# Designing a minibinder against bis(5'-nucleosyl)-tetraphosphatase (symmetrical)

The target is bis(5'-nucleosyl)-tetraphosphatase (symmetrical).

Target sequence: MKTDSIIEYIEKNLSEKRLRHTYGVRDTAVMLAEIYGEDKEKAETAALFHDMLKGRDSETLNAYVREFGLEDKYIDNPNLAHGKIAAILMERDYGITDRDIINAVSYHTTGRAGMSLLEKIIYIADASEPGRNYPGVERLRSEMKTDIDSAVLAALESTIKLVSDEGKFLDDDTVKARDYLLERKTKDD

Starting binder: MSEREKVIEAAKAEFRELVSRGLYSAIFSMIQRLIEEHPDVFNAEDSDSGKDAYDFFYEWYQENQ

This is the structural model for those sequences.
Amino acid sequence: MKTDSIIEYIEKNLSEKRLRHTYGVRDTAVMLAEIYGEDKEKAETAALFHDMLKGRDSETLNAYVREFGLEDKYIDNPNLAHGKIAAILMERDYGITDRDIINAVSYHTTGRAGMSLLEKIIYIADASEPGRNYPGVERLRSEMKTDIDSAVLAALESTIKLVSDEGKFLDDDTVKARDYLLERKTKDD
Amino acid sequence: MSEREKVIEAAKAEFRELVSRGLYSAIFSMIQRLIEEHPDVFNAEDSDSGKDAYDFFYEWYQENQ
Repeated sequence: MKTDSIIEYIEKNLSEKRLRHTYGVRDTAVMLAEIYGEDKEKAETAALFHDMLKGRDSETLNAYVREFGLEDKYIDNPNLAHGKIAAILMERDYGITDRDIINAVSYHTTGRAGMSLLEKIIYIADASEPGRNYPGVERLRSEMKTDIDSAVLAALESTIKLVSDEGKFLDDDTVKARDYLLERKTKDD
Repeated sequence: MSEREKVIEAAKAEFRELVSRGLYSAIFSMIQRLIEEHPDVFNAEDSDSGKDAYDFFYEWYQENQ
């Protein structure tokens, strides 16, 4: 199974701390999949792959960015690059062709406008897994079990505010994700 | 007290103060500043996002109680 192969890879290649995070994301994503009626195997797969390249040095990631023809913004930017590269390797090296699983990994750092249920599950699981300790995480954990769109929106708004207060680069996809969810919530109210 | 120990004690005091006052945005700012200013004291590996940086600092804080 593809999960046996990725488990072998991450246990060999991720730090102990990153491995605990990855399993925490898996457990959280599977729980949310059950709550919201998503395929639990898809949630597990996306979670196991999402950080497979975390902790790799910039030169290794930069080589992938160049090989795959990804945008210049990913050079020397492991936070943005690792998920995009992982999504490509999932198809190339693991034969995973399900676009929903691939997109859940590809956009897990930033989100995007019109995220699927699986993409939302992976996004919020990454932010809320049991090892997270940042202020406000308990509120997300509570909200995500009853209203995943509200939880994802809150997480996106928190990221946008933090990045804006620090004057740091904010990927357009995060803003587009927030705007999409906000527009739908106000329309449905 | 060594320079390293001074940095550690100041970081612990600032963290406790910000937590006690509920100043969570300032906590994120403090962590990013400490990693930038004192990379020999604070592990910066995988700290390019606020959540990851907080998790590394929190584990460091628990280890240095």

All structures and binding effects described here come from computation, not from experiment.

## Helices 2 and 4 of the binder

Trial 1 changes the binder's glutamine 32 to tyrosine and glycine 50 to proline, and the design ranks better. On helix 2, Gln32 only grazes the target's Lys168, whereas Tyr32 lies against both Glu166 and Lys168. On helix 4, Gly50 has no lasting contact, but Pro50 meets the target's Leu162 and Val163. Either substitution could help by burying more surface, although the binder's Asp55 loses a backbone hydrogen bond to the target's Asn133. Both are kept, and this design becomes the current lead.

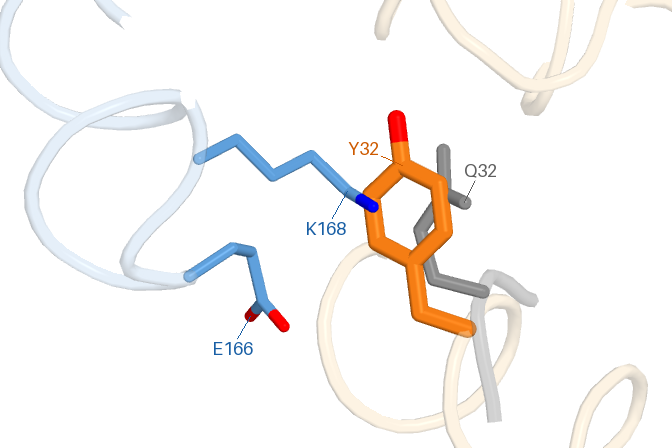
Glutamine 32 to tyrosine beside the target's Glu166 and Lys168, with the old side chain gray, the new one orange and target residues blue. These views use one predicted model apiece and draw its polar contacts as dashes; the text goes by what most predictions agree on, which may be fewer bonds.

Trial 2 changes tyrosine 58 and glutamate 59 each to leucine, and predicted affinity decreases. Leu58 still touches the target's Asn133, but Leu59 can only rest against the target's Lys17, where glutamate forms a salt bridge. The lost charge pair may outweigh the contacts gained elsewhere, though the two substitutions cannot be separated. Neither is kept.

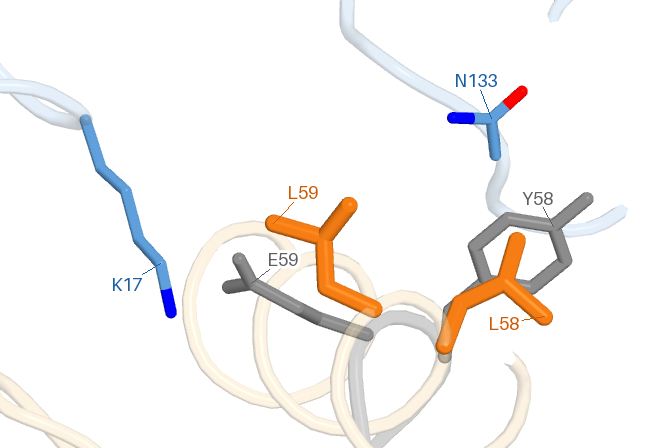
Tyrosine 58 and glutamate 59 to leucine, with the target's Lys17 and Asn133.

Trial 3, tyrosine 54 to leucine with aspartate 55 to valine, ranks far worse. In the current lead, Tyr54 covers the target's Asn133, Tyr134 and Pro135, while Asp55 pairs with its Arg132. The variant cannot be placed reliably on the target. Removing a ring and a charge together plausibly weakens the hold on this loop, and the pair is discarded.

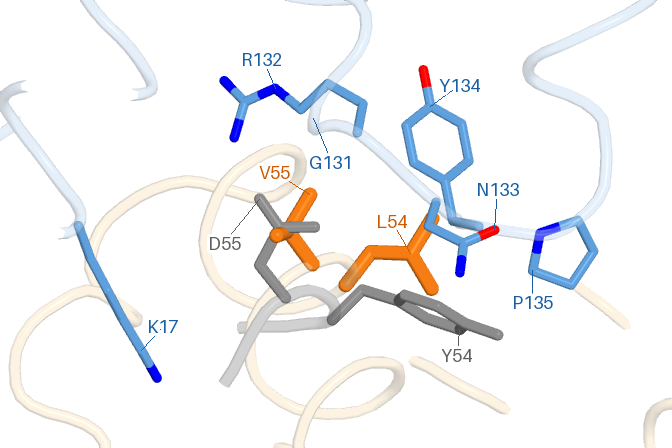
Tyrosine 54 to leucine and aspartate 55 to valine, with the target's Lys17 and Gly131 through Pro135.

Trial 4 changes aspartate 52 to arginine, which is expected to hurt greatly. Asp52 forms salt bridges with the target's Arg18, Lys54 and Arg132, and with arginine no dependable binding arrangement emerges. A long, positive side chain is probably both repelled and crowded in this basic cluster. Aspartate stays.

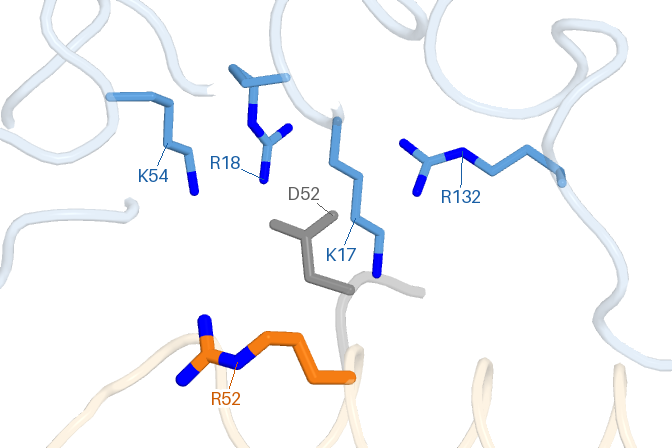
Aspartate 52 to arginine, overlaid on the earlier design's pose, with the target's Lys17, Arg18, Lys54 and Arg132.

## The binder's loop and its flanking helices

In trial 5, aspartate 48 to alanine comes out ahead in the prediction. In the current lead, this loop aspartate leans on the target's Asn79 without a salt bridge; alanine only brushes Pro78 and Asn79. The binder shifts, bringing its Tyr32 against the target's Leu162 and Val163 and its Glu36 against Lys168, while Pro50 leaves Leu162. The benefit may come from this repositioning more than from alanine itself. Ala48 is carried forward.

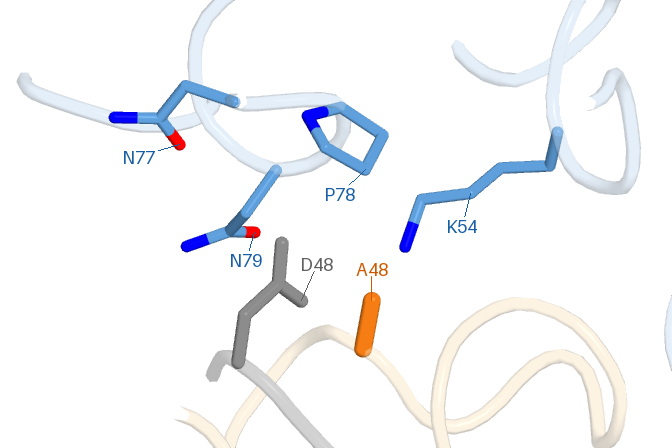
Aspartate 48 to alanine, with the target's Lys54, Asn77, Pro78 and Asn79.

Trial 6, tyrosine 58 to phenylalanine, leaves predicted affinity essentially unchanged. Either ring sits against the target's Asn133, suggesting that the hydroxyl contributes little. The current lead retains tyrosine.

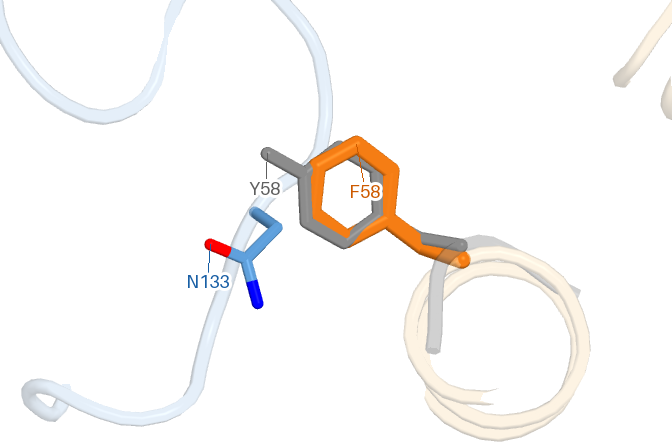
Tyrosine 58 to phenylalanine beside the target's Asn133.

With lysine 51 to phenylalanine in trial 7, the design falls far behind in the prediction. Phe51 touches the same target residues as lysine, Ala127, Arg132 and Tyr134, and adds a backbone hydrogen bond to Arg132. However, the helix 2 contacts gained in trial 5 disappear. A rigid, uncharged ring may seat the binder differently from a flexible lysine. Lys51 remains.

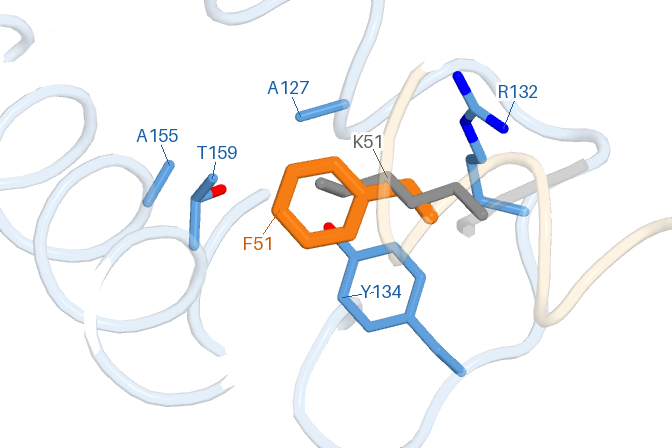
Lysine 51 to phenylalanine, with the target's Ala127, Arg132, Tyr134, Ala155 and Thr159.

Trial 8 changes aspartate 55 to threonine and ranks worse. In the current lead, Asp55 forms a salt bridge with the target's Arg132 and a hydrogen bond to the backbone of Asn133. Threonine merely skims Gly131 and Arg132. This position appears to need the carboxylate, which is retained.

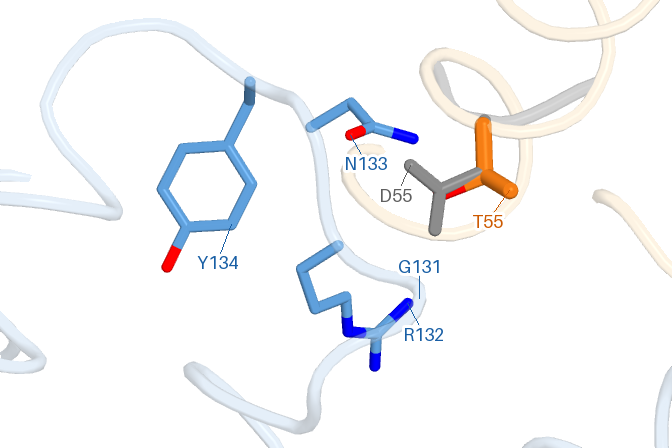
Aspartate 55 to threonine, with the target's Gly131 through Tyr134.

Trial 9 changes phenylalanine 28 to tryptophan, and predicted affinity increases. Both helix 2 side chains contact the target's Tyr134 and Leu162, but the larger indole may fill the space more fully. The binder's Asp46 also gains contacts with the target's Ser15, Lys17 and Arg18, while Glu36 and Asn43 lose their contacts with the target's Lys168 and Pro78, respectively. Trp28 joins the current lead.

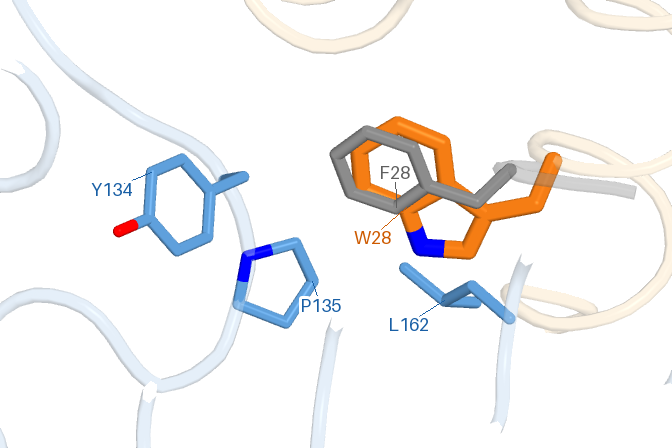
Phenylalanine 28 to tryptophan, with the target's Tyr134, Pro135 and Leu162.

Trial 10 returns alanine 48 to aspartate, and the design ranks better. Ala48 now has no persistent partner, whereas aspartate forms a salt bridge with the target's Lys54 and a hydrogen bond to the backbone of Asn79. The aspartate removed in trial 5 makes neither bond, so its value seems to depend on how the loop is positioned, perhaps now influenced by Trp28. Asp48 is carried forward.

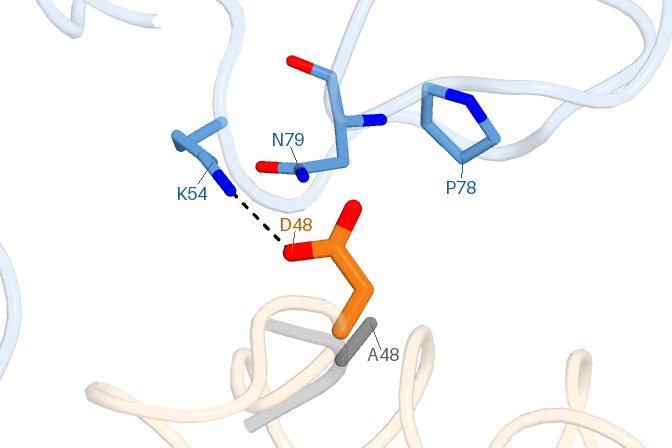
Alanine 48 to aspartate, with the target's Lys54, Pro78 and Asn79.

## Aromatic and charged positions across the interface

Trial 11 combines tyrosine 24 to phenylalanine with aspartate 52 to tyrosine, and predicted affinity decreases sharply. In the current lead, Tyr24 rests on the target's Pro135 and Asp52 engages the basic cluster; the variant has no trustworthy placement. Given trial 4, losing Asp52 is the likelier cause, but the effect of Phe24 alone is unknown. Both are dropped.

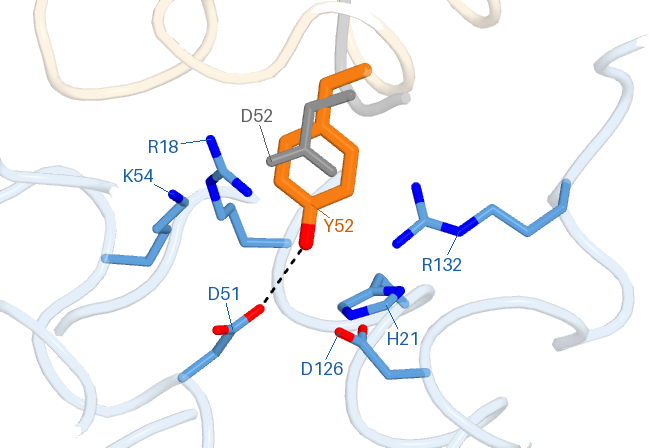
Aspartate 52 to tyrosine, with the target's Arg18, His21, Asp51, Lys54, Asp126 and Arg132.

Trial 12, tyrosine 32 to histidine, is expected to hurt. Tyrosine spans the target's Leu162, Val163, Glu166 and Lys168, while histidine keeps only Leu162 and Glu166. The smaller, more polar ring seems to cover this patch less well, and tyrosine stays.

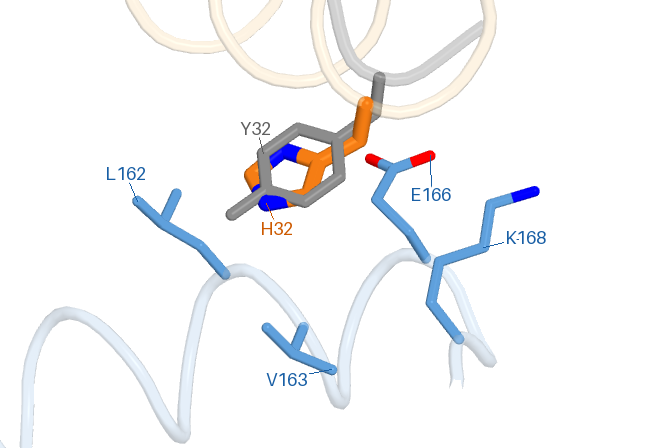
Tyrosine 32 to histidine, with the target's Leu162, Val163, Glu166 and Lys168.

In trial 13, glutamate 36 to glutamine comes out behind in the prediction. Glu36 forms a salt bridge with the target's Lys168 in the current lead. Glutamine still touches that lysine and hydrogen-bonds to it. Because the side chains are nearly the same size, the loss points to the missing charge. Glu36 is kept.

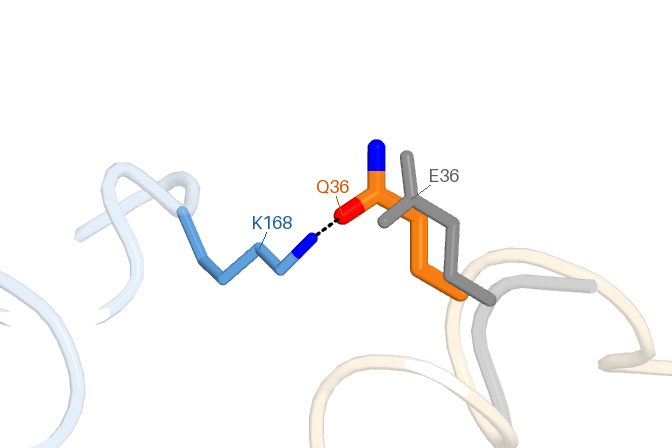
Glutamate 36 to glutamine beside the target's Lys168.

Trial 14 changes lysine 51 to arginine and tyrosine 54 to alanine, and ranks worse. Arg51 preserves lysine's contacts with the target's Ala127, Arg132 and Tyr134. Ala54 gives up the target's Asn133 and Pro135 and scarcely reaches Tyr134, although the binder's Tyr58 gains contact with Tyr134 and Pro135. The missing ring is a plausible cause, but arginine may contribute. Neither is adopted.

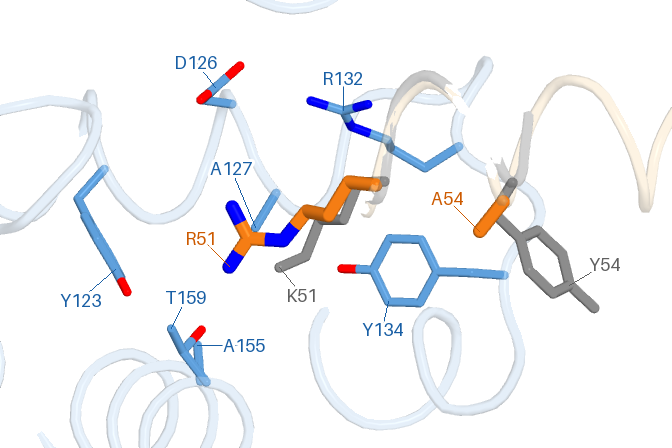
Lysine 51 to arginine and tyrosine 54 to alanine, with target residues including Ala127, Arg132 and Tyr134.

Trial 15 changes tyrosine 54 to histidine, and predicted affinity decreases. Histidine still meets the target's Tyr134 and Pro135, and replaces tyrosine's packing against Asn133 with a hydrogen bond. That bond apparently does not make up for a smaller nonpolar face. The current lead keeps Tyr54.

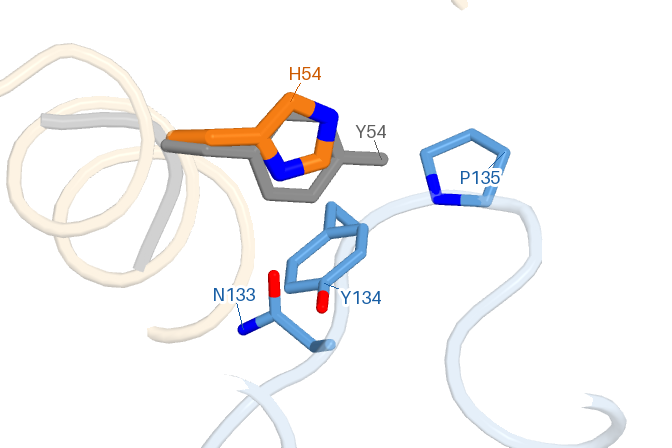
Tyrosine 54 to histidine, with the target's Asn133, Tyr134 and Pro135.

In trial 16, tyrosine 32 to lysine ranks far worse. In place of tyrosine's broad contact, lysine only glances off the target's Leu162, Val163 and Ser164, and the binder's Glu36 loses its salt bridge to Lys168. As with histidine, the patch seems to miss a large ring, and a positive charge near the target's Lys168 may add to the cost. Tyr32 remains.

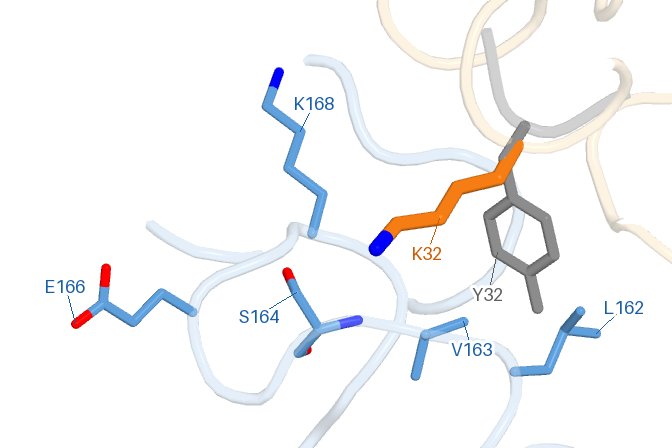
Tyrosine 32 to lysine, with the target's Leu162, Val163, Ser164, Glu166 and Lys168.

Trial 17, aspartate 52 to glutamate, comes out far behind in the prediction. Glutamate keeps the salt bridge to the target's Arg18 but loses those to Lys54 and Arg132. The binder's Tyr32 and Lys51 also part from the target's Val163 and Ala127, respectively. Charge alone seems insufficient here, since an extra methylene probably misplaces the carboxylate. Asp52 stays.

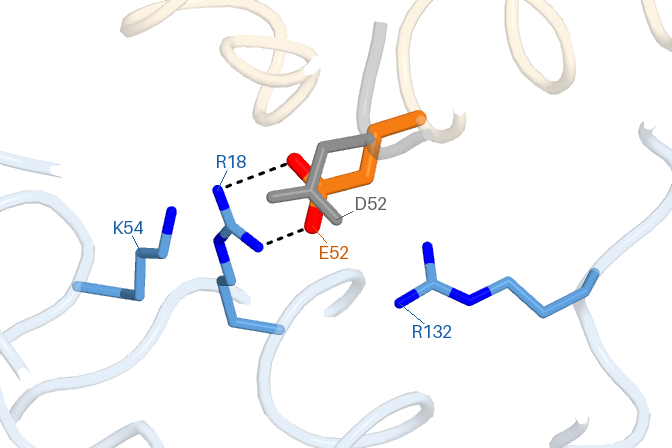
Aspartate 52 to glutamate, with the target's Arg18, Lys54 and Arg132.

Trial 18 changes phenylalanine 56 to valine, which is expected to hurt badly. Both residues have only marginal contact with the target's Lys17, so direct contacts do not explain the result. The binder's Tyr32 loses the target's Leu162 and Val163, and Glu36 loses its salt bridge, although Trp28 gains the target's Pro135. Phe56 may support the binder's own fold, and it is retained.

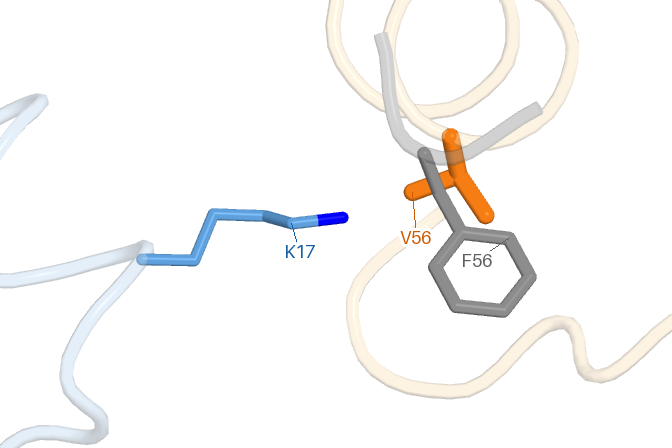
Phenylalanine 56 to valine beside the target's Lys17.

## The whole interface

The best design is that of trial 10, which ranks far better than the start and has a confidently predicted interface. It carries phenylalanine 28 to tryptophan, glutamine 32 to tyrosine and glycine 50 to proline, with position 48 back at aspartate.

Final binder: MSEREKVIEAAKAEFRELVSRGLYSAIWSMIYRLIEEHPDVFNAEDSDSPKDAYDFFYEWYQENQ

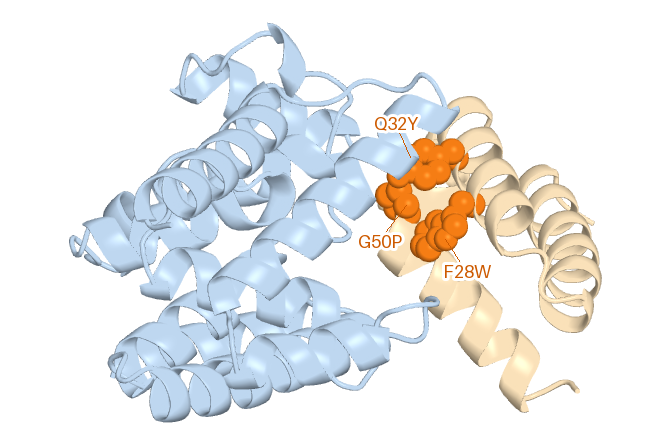
The final complex, with the target pale blue, the binder pale orange and side chains that differ from the start as orange spheres.

The predictions favor acidic binder residues facing the target's basic ones. Asp52 is especially demanding, apparently needing both its charge and its short length to engage the target's Arg18, Lys54 and Arg132. The binder's Asp55 pairs with Arg132, Glu36 with Lys168, Asp46 with Arg18, and Glu59 with Lys17 and Arg20. Asp48 is favored when it can reach the target's Lys54.

They also favor large aromatic side chains: Trp28 against the target's Tyr134 and Leu162, Tyr32 across the patch from Leu162 to Lys168, and Tyr54 over Asn133 through Pro135. Binder position 58 accepts tyrosine or phenylalanine, while Lys51 and Phe56 are best preserved.

The substitutions to avoid, by these predictions, are those that lengthen or reverse the charge of Asp52, neutralize Glu36 or Asp55, shrink the rings at binder positions 32, 54 or 56, or put phenylalanine at 51.